Engineer: Which surface of the target, Group-specific protein, does this binder cover?

Analyst: A helical face where a small hydrophobic patch lies among charged side chains, most of them acidic. The structures and binding effects discussed here all come from computational prediction rather than measurement.

Engineer: The target sequence is: MSLVGNLKELQEKAIDEKVLEFASEMEGVITESAVNGYSGYRYQILKENPDKHIMHSKLFVEKLQELMDGVKVEFKGEEKKNILGGSYYEYYIRFSWRD

The starting design, a minibinder of 94 residues, is: DKEIVKAINDFVDLFKTVVKKVKTEKKFDRILNVGLKMLTILLRDLAKEMGGKYKFTKKEIKKMTKKGQIRLILKVAKKLPKIAERRLKRLEAQ

Structure prediction before any mutation:
């Protein structure tokens, strides 16, 4: 196996581990959101989140979507402006079960 | 086919690693449920490639106790490498 192939395999294992952990946590969180009458939930990926690089990946979101039967899972970036007019982005994962 | 066996063993190792970190029964139950969903997806993809009839349905998962679900994961981990080996022998005999 090439060095690149081995590195990608290690990366996917890290992604799978986080997917299992995060999906387990989110099932509880989105269930409570639904109990309270909401049709969605937004998990903000904070800048200090140690797993932000995993959660930004397309593969992470694809694996989450496959596990969330009937719940739409999307990675979103929103442009925000500070008081001085500078731009910055906030990133989140949106879960929705409306319509 | 060695890649299929490796993928199954890697999944079992992943599940064991995550379960070791869990300290509450409630979190264990959620991890077990999600882990069984991940395994079901893996087995569905393998069934497409092999034509197998092994089923993990939501009805079957709901019928199981926690011990039964753990036993199913362990049984699959033991069974699928053997199935892959049998397929390799058939292909080599051609």
């Amino acid at each position: 196996m090439s060095l690149v192939g081995n590195l990608k395999e290690l990366q996917e294992k890290a992604i799978d581990e986080k997917v299992l952990e995060f999906a387990s946590e989110m099932e509880g969180v989105i269930t409570e959101s639904a109990v309270n009458g909401y049709s969605g939930y937004r998990y903000q990926i904070l800048k200090e989140n140690p797993d932000k690089h995993i959660m930004h990946s397309k593969l992470f979101v694809e694996k989450l979507q496959e596990l969330m039967d009937g719940v739409k899972v999307e990675f979103k970036g929103e442009e925000k402006k500070n008081i001085l007019g500078g731009s910055y982005y906030e990133y989140y994962i949106r879960f929705s079960w409306r319509d | 086919d060695k890649e299929i066996v490796k993928a199954i063993n890697d999944f079992v190792d992943l599940f064991k690693t995550v379960v070791k970190k869990v300290k509450t029964e409630k979190k264990f139950d959620r991890i077990l449920n999600v882990g069984l969903k991940m395994l079901t997806i893996l087995l569905r993809d393998l069934a497409k490639e092999m034509g197998g009839k092994y089923k993990f349905t939501k009805k079957e998962i709901k019928k199981m106790t926690k011990k039964g679900q753990i036993r199913l994961i362990l049984k699959v981990a033991k069974k699928l490498p053997k199935i892959a080996e049998r397929r390799l022998k058939r292909l080599e005999a051609q």

Each mutant is built on the best design so far, the incumbent, and compared with it. The first combines Leu14Glu and Val22Ala. Binder Leu14, in helix 1, rests against target Asp16 and Glu17, while Val22, in a binder loop, has no consistent partner. What happens?

Analyst: Predicted binding is much weaker, and the binder has no reliable placement on the target. A glutamate beside two target acids would plausibly be repelled, although the loop change may contribute too.

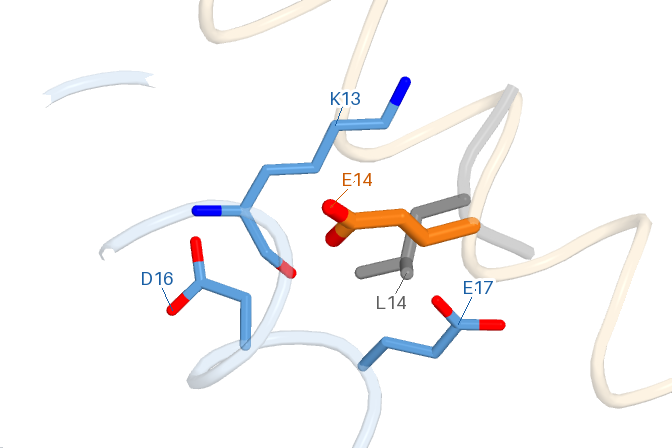
Leu14Glu near target Lys13, Asp16 and Glu17, with the old side chain gray, the new one orange and target residues blue. Here and below, any dashes link polar atoms that lie close in one sampled model; the text follows the consensus of the predictions, so the two can differ.

Engineer: What about Val18Ser? That valine, also in helix 1, lies against target Leu20 and Glu21.

Analyst: The predicted effect is negative, and the bound arrangement becomes uncertain. Serine is smaller and polar, so it probably covers the target leucine less well.

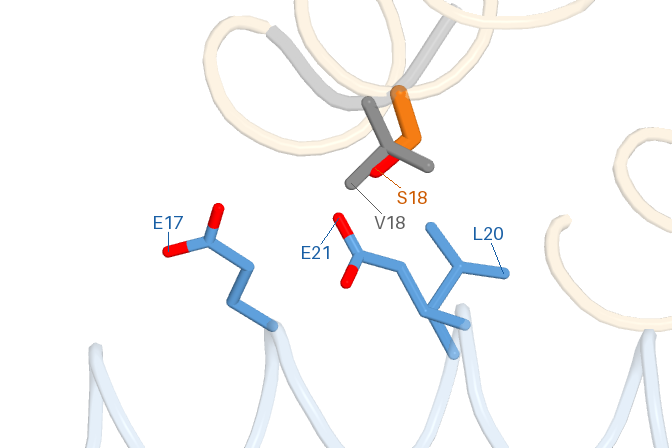
Val18Ser with target Glu17, Leu20 and Glu21.

Engineer: Lys58Met replaces a helix 3 lysine that forms a salt bridge with target Asp69. How does it fare?

Analyst: It is about level by the score, so the incumbent stays. The methionine finds no lasting contact with the target. The bridge seems to be worth little, as is common for exposed charge pairs that compete with water.

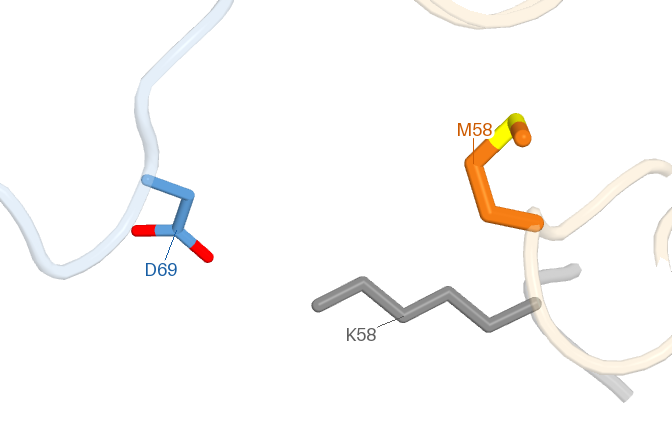
Lys58Met with target Asp69.

Engineer: Next come Asp10Gln and Arg30Leu together. In binder helix 1, Asp10 pairs with target Lys13 but sits near the like charge of target Glu9. In binder helix 2, Arg30 lies over target Ser24 and Gly28.

Analyst: This mutant is far inferior by the score, with no dependable bound structure. Either the loss of the salt bridge or the loss of the long arginine could be responsible, and this pair cannot separate them.

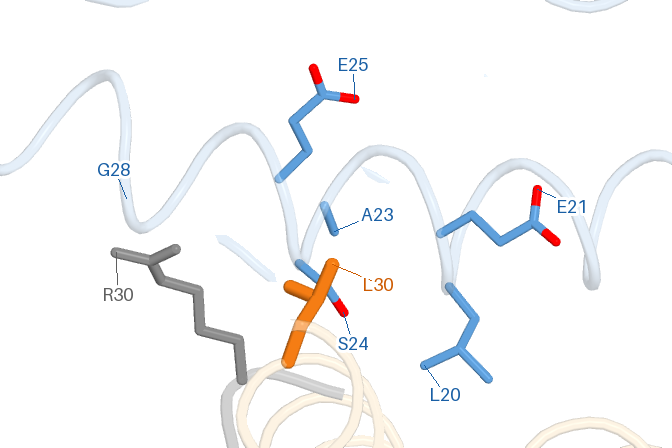
Arg30Leu, with the mutant laid onto the earlier design's pose, near target Leu20, Ser24 and Gly28.

Engineer: And Ile31Ala, where helix 2 meets target Leu20?

Analyst: Binding is predicted to be weaker, and the binder's position is in doubt. Alanine keeps only a methyl group, likely too little to reach the leucine and shield it from water.

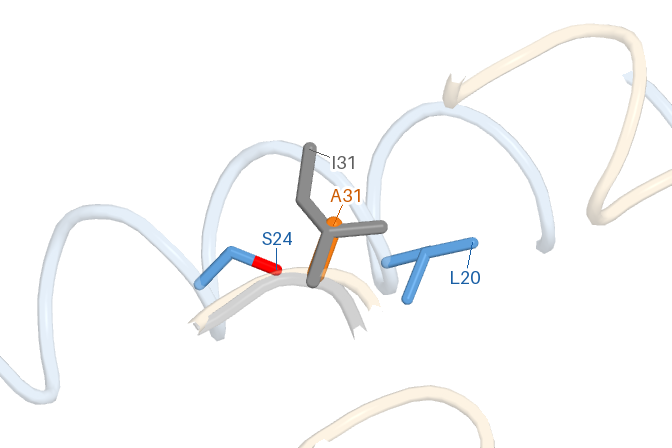
Ile31Ala with target Leu20 and Ser24.

Engineer: Suppose Leu14Arg comes with Arg30Thr. The leucine touches target Asp16 and Glu17, and the original arginine touches target Ser24 and Gly28.

Analyst: The predicted effect is strongly negative, and no convincing complex emerges. A positive charge near two acids sounds attractive, but arginine may be too long for that space, or threonine too short for the other.

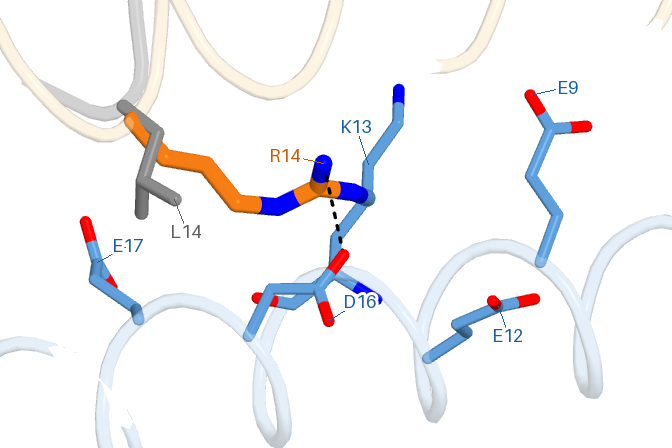
Leu14Arg with target residues including Lys13, Asp16 and Glu17.

Engineer: What does Met38Phe do? The methionine extends from helix 2 to target Leu20 and Leu67.

Analyst: It makes predicted binding much weaker and leaves the docking unresolved. Both side chains are hydrophobic, so shape is the likelier issue. Methionine can bend to fit between two leucines, whereas a broad, rigid ring may not fit at all.

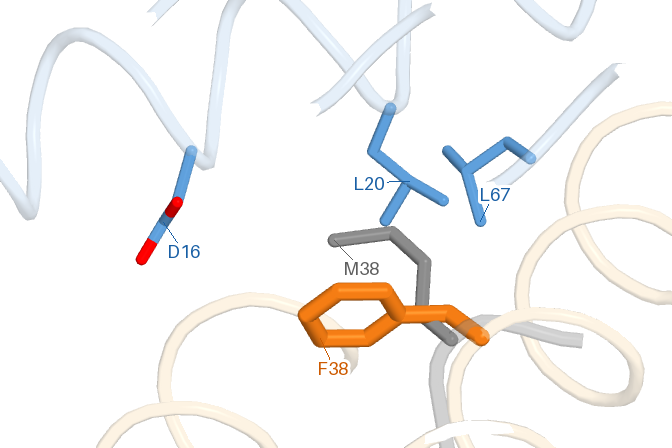
Met38Phe with target Asp16, Leu20 and Leu67.

Engineer: What if Leu14Arg is paired with Ile31Ala, altering the side chains that meet target Asp16 and Glu17 in one place and target Leu20 in the other?

Analyst: Modelled binding is much weaker, again without a settled placement. Ile31Ala alone costs less, which suggests that the arginine adds harm of its own despite its complementary charge.

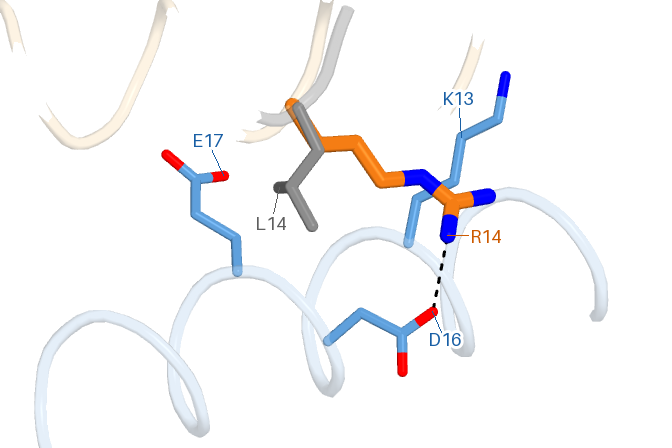
Leu14Arg with target Lys13, Asp16 and Glu17.

Engineer: Now take Arg30Leu by itself, replacing the arginine that lies across target Ser24 and Gly28.

Analyst: It is far inferior by the score, and the complex is poorly defined. This change is therefore enough to explain the result of its pairing with Asp10Gln, whose own effect remains unknown. Serine and glycine offer a shallow surface with acids nearby, which probably suits a long, flexible, positive side chain better than a branched hydrocarbon.

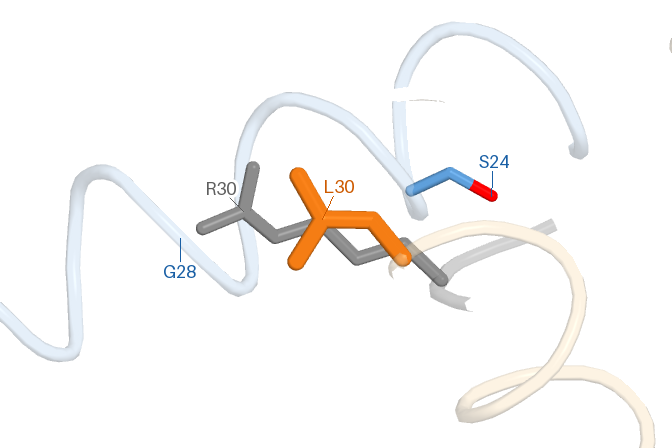
Arg30Leu with target Ser24 and Gly28.

Engineer: Met38Tyr returns to the binder methionine that contacts target Leu20 and Leu67. What is the result?

Analyst: A large negative predicted effect, with no trustworthy binding geometry. Tyrosine shares phenylalanine's ring, and its hydroxyl brings no rescue. Taken together, the two suggest that this site lacks room for an aromatic side chain.

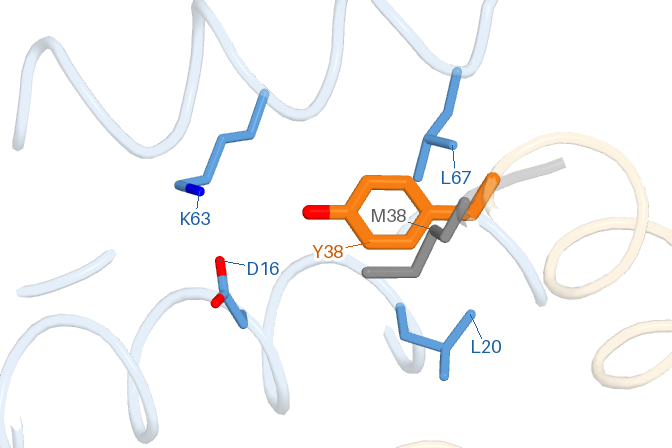
Met38Tyr with target Asp16, Leu20, Lys63 and Leu67.

Engineer: How about Ile31Val, at the helix 2 position facing target Leu20?

Analyst: The predicted effect is positive, and this mutant becomes the incumbent. Valine still rests on the target leucine. It is one carbon smaller than isoleucine but keeps the branch that alanine lacks, so it may let the helices settle together while still covering the patch. The contacts themselves show no clear reason for the gain.

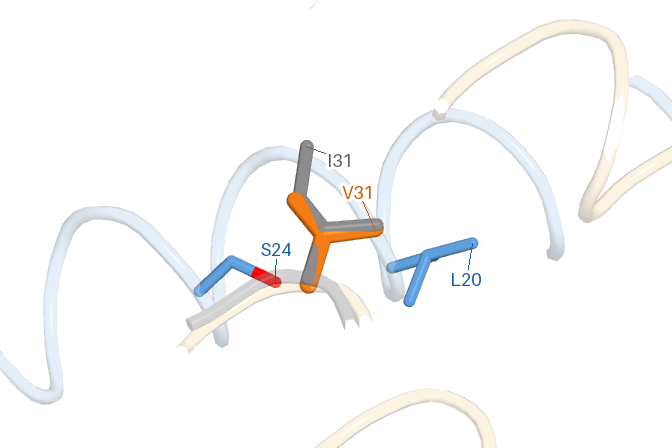
Ile31Val with target Leu20 and Ser24.

Engineer: With Val31 carried forward in the binder, the next change is Lys37Leu. That helix 2 lysine makes a salt bridge to target Glu27.

Analyst: Predicted binding is weaker. The leucine only grazes target Leu67, and a new hydrogen bond from binder Lys58 to the backbone of target Glu66 does not make up the difference. The bridge to target Glu27 appears to matter more than the one to target Asp69, perhaps because it lies next to the hydrophobic patch.

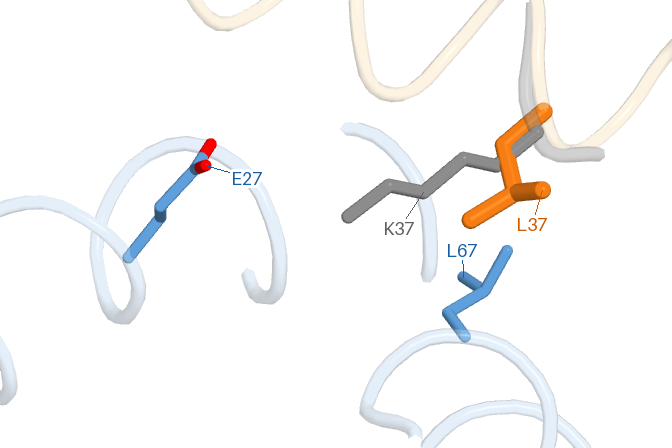
Lys37Leu with target Glu27 and Leu67.

Engineer: Leu14Asn and Lys16Glu both fall in helix 1. The leucine sits against target Asp16 and Glu17, and the lysine has no regular contact with the target. How do they compare with the incumbent?

Analyst: The mutant is far superior by the score, and both changes are kept. Binder Asn14 hydrogen-bonds to the backbone and side chain of target Lys13 and lies against target Glu17, while binder Glu16 has no steady partner. Elsewhere, binder Val34 gains contact with target Glu27. Binder Asp10 loses its bridge to target Lys13, but two like-charge encounters also vanish: binder Lys6 with target Lys13, and binder Asp10 with target Glu9.

A compact, neutral amide plausibly suits this polar spot better than leucine or the longer, charged glutamate and arginine. Still, neither change appears alone, so the credit cannot be assigned.

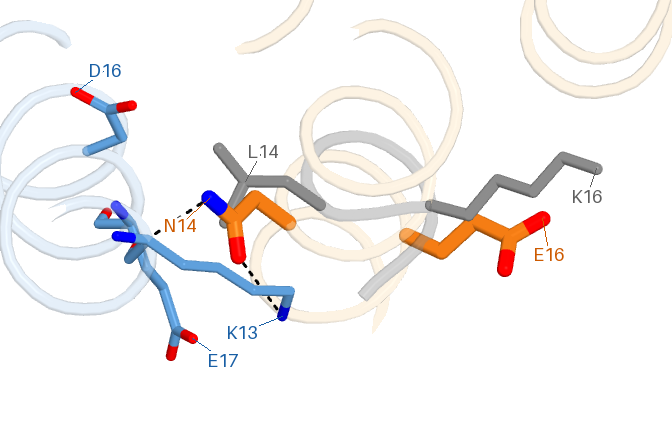
Leu14Asn and Lys16Glu with target Lys13, Asp16 and Glu17.

Engineer: Next are Arg44Lys in helix 2 and Gln69Gly in helix 4. The arginine pairs with target Glu66 in the starting design, but in the incumbent neither residue touches the target consistently.

Analyst: Computed binding is stronger, making this the new incumbent. Neither new residue holds a target contact, and binder Lys21 loses its salt bridge to target Glu17. The contacts do not explain the improvement, and either change could be its source.

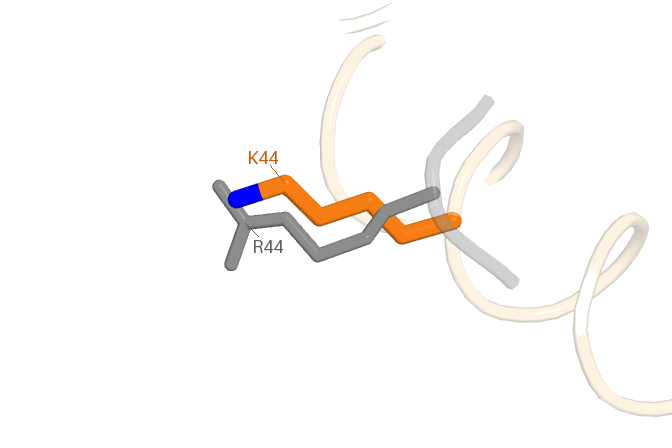
Arg44Lys, with no target residue close enough to be drawn.

Engineer: What follows from Val31Ala with Gly35Glu? Binder Val31 now meets target Leu20 and Ser24, and binder Gly35, one turn along helix 2, just brushes that leucine.

Analyst: The predicted effect is strongly negative, and the binder cannot be placed with confidence. Alanine here is already unfavorable in an earlier background. The glutamate may compound that by pushing bulk and charge against a hydrophobic residue.

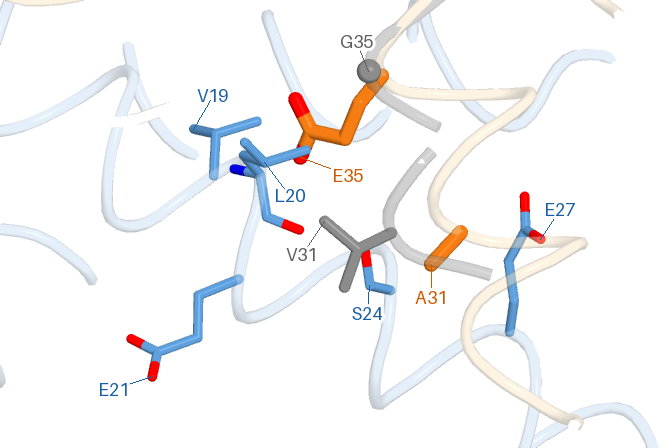
Val31Ala and Gly35Glu, with the mutant laid onto the earlier design's pose, near target Val19, Leu20 and Ser24.

Engineer: And Gly35Leu with Ile41Ser? The glycine makes only glancing contact with target Leu20, and the isoleucine, further along helix 2, leans on target Glu66.

Analyst: By the score it is far inferior, with no clear bound orientation. Glycine may leave space that the helices need to approach closely, which would fit the results with both glutamate and leucine. But both come with a second change, and here serine may give up useful packing.

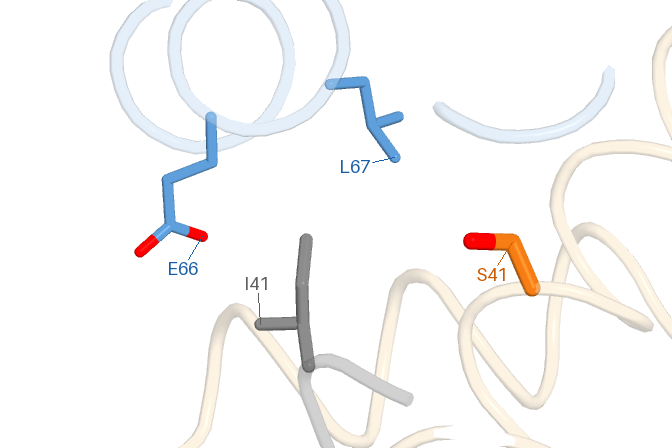
Ile41Ser, with the mutant laid onto the earlier design's pose, near target Glu66 and Leu67.

Engineer: Val31Thr exchanges a methyl for a hydroxyl in the side chain touching target Leu20 and Ser24. What does that do?

Analyst: Expected binding is much weaker, and the modelled complex becomes unreliable. Threonine has nearly the shape of valine, so polarity is the probable cause. A hydroxyl buried against leucine would give up its hydrogen bonds to water for little in return.

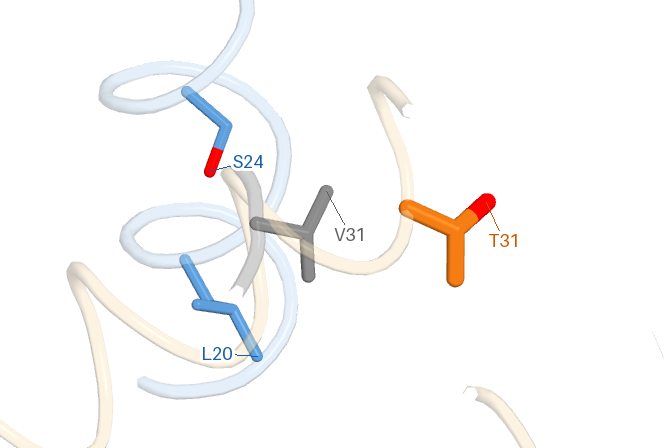
Val31Thr, with the mutant laid onto the earlier design's pose, near target Leu20 and Ser24.

Engineer: Consider Asp13Gln with Met38Phe. Binder Asp13, in helix 1, hardly reaches target Lys13, while binder Met38 now sits among target Asp16, Val19, Leu20 and Leu67.

Analyst: This pair has a large negative predicted effect and gives no secure placement. The glutamine's part is unknown, but the result matches Met38Phe alone, suggesting that the intervening changes have made no room for a ring.

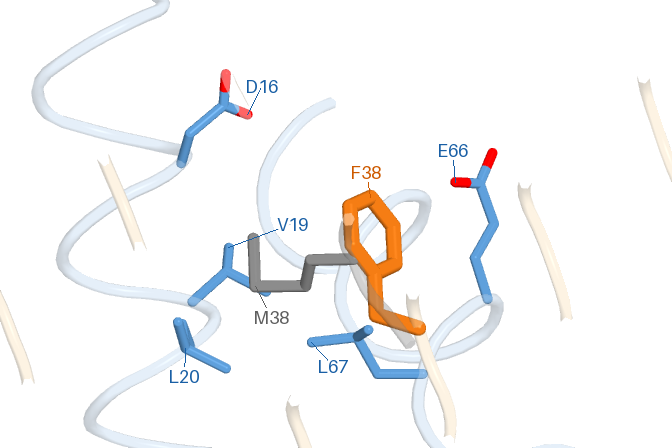
Met38Phe with target Asp16, Val19, Leu20, Glu66 and Leu67.

Engineer: What of Val34Ala? This helix 2 valine covers target Leu20, Ala23 and Ser24.

Analyst: The mutant is far inferior by the score, and how it would sit on the target is unclear. Removing two methyl groups probably leaves a gap in the middle of the interface.

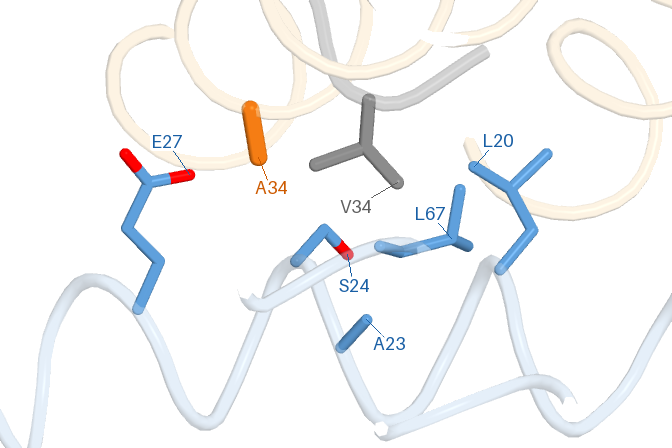
Val34Ala with target Leu20, Ala23, Ser24, Glu27 and Leu67.

Engineer: Which design is best overall?

Analyst: The one carrying Leu14Asn, Lys16Glu, Ile31Val, Arg44Lys and Gln69Gly. Its predicted binding is much stronger than that of the starting design, and its interface is modelled with confidence.

Its sequence is: DKEIVKAINDFVDNFETVVKKVKTEKKFDRVLNVGLKMLTILLKDLAKEMGGKYKFTKKEIKKMTKKGGIRLILKVAKKLPKIAERRLKRLEAQ

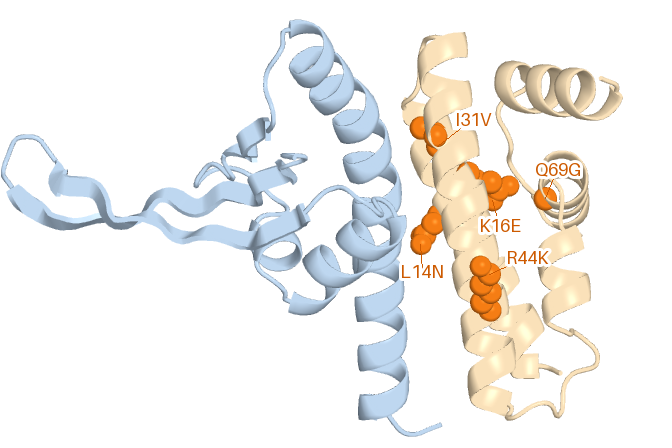
The whole final complex, with the target pale blue, the binder pale orange and the side chains that differ from the start as orange spheres.

Engineer: So what does this target want from a binder?

Analyst: The predictions favor a closely fitted hydrophobic cover for target Leu20, supplied by binder Val18, Val31, Val34 and Met38. Size matters as well as greasiness: valine is preferred to isoleucine and alanine at binder position 31, and flexible methionine to aromatic rings at 38. Keeping binder Gly35 looks prudent, though that evidence comes only from paired changes.

Around this center they favor polar side chains: binder Arg30 stretched over target Ser24, Glu27 and Gly28, binder Lys37 paired with target Glu27, and probably a small neutral amide at binder position 14 to hydrogen-bond with target Lys13. The outlying bridge from binder Lys58 appears dispensable.

The predictions argue against shrinking the central valines, putting hydroxyls against target Leu20, or replacing binder Arg30 or Lys37 with leucine. Mutants with either charge at binder position 14 also fare poorly, so an acidic neighborhood alone is not reason enough to add a positive residue.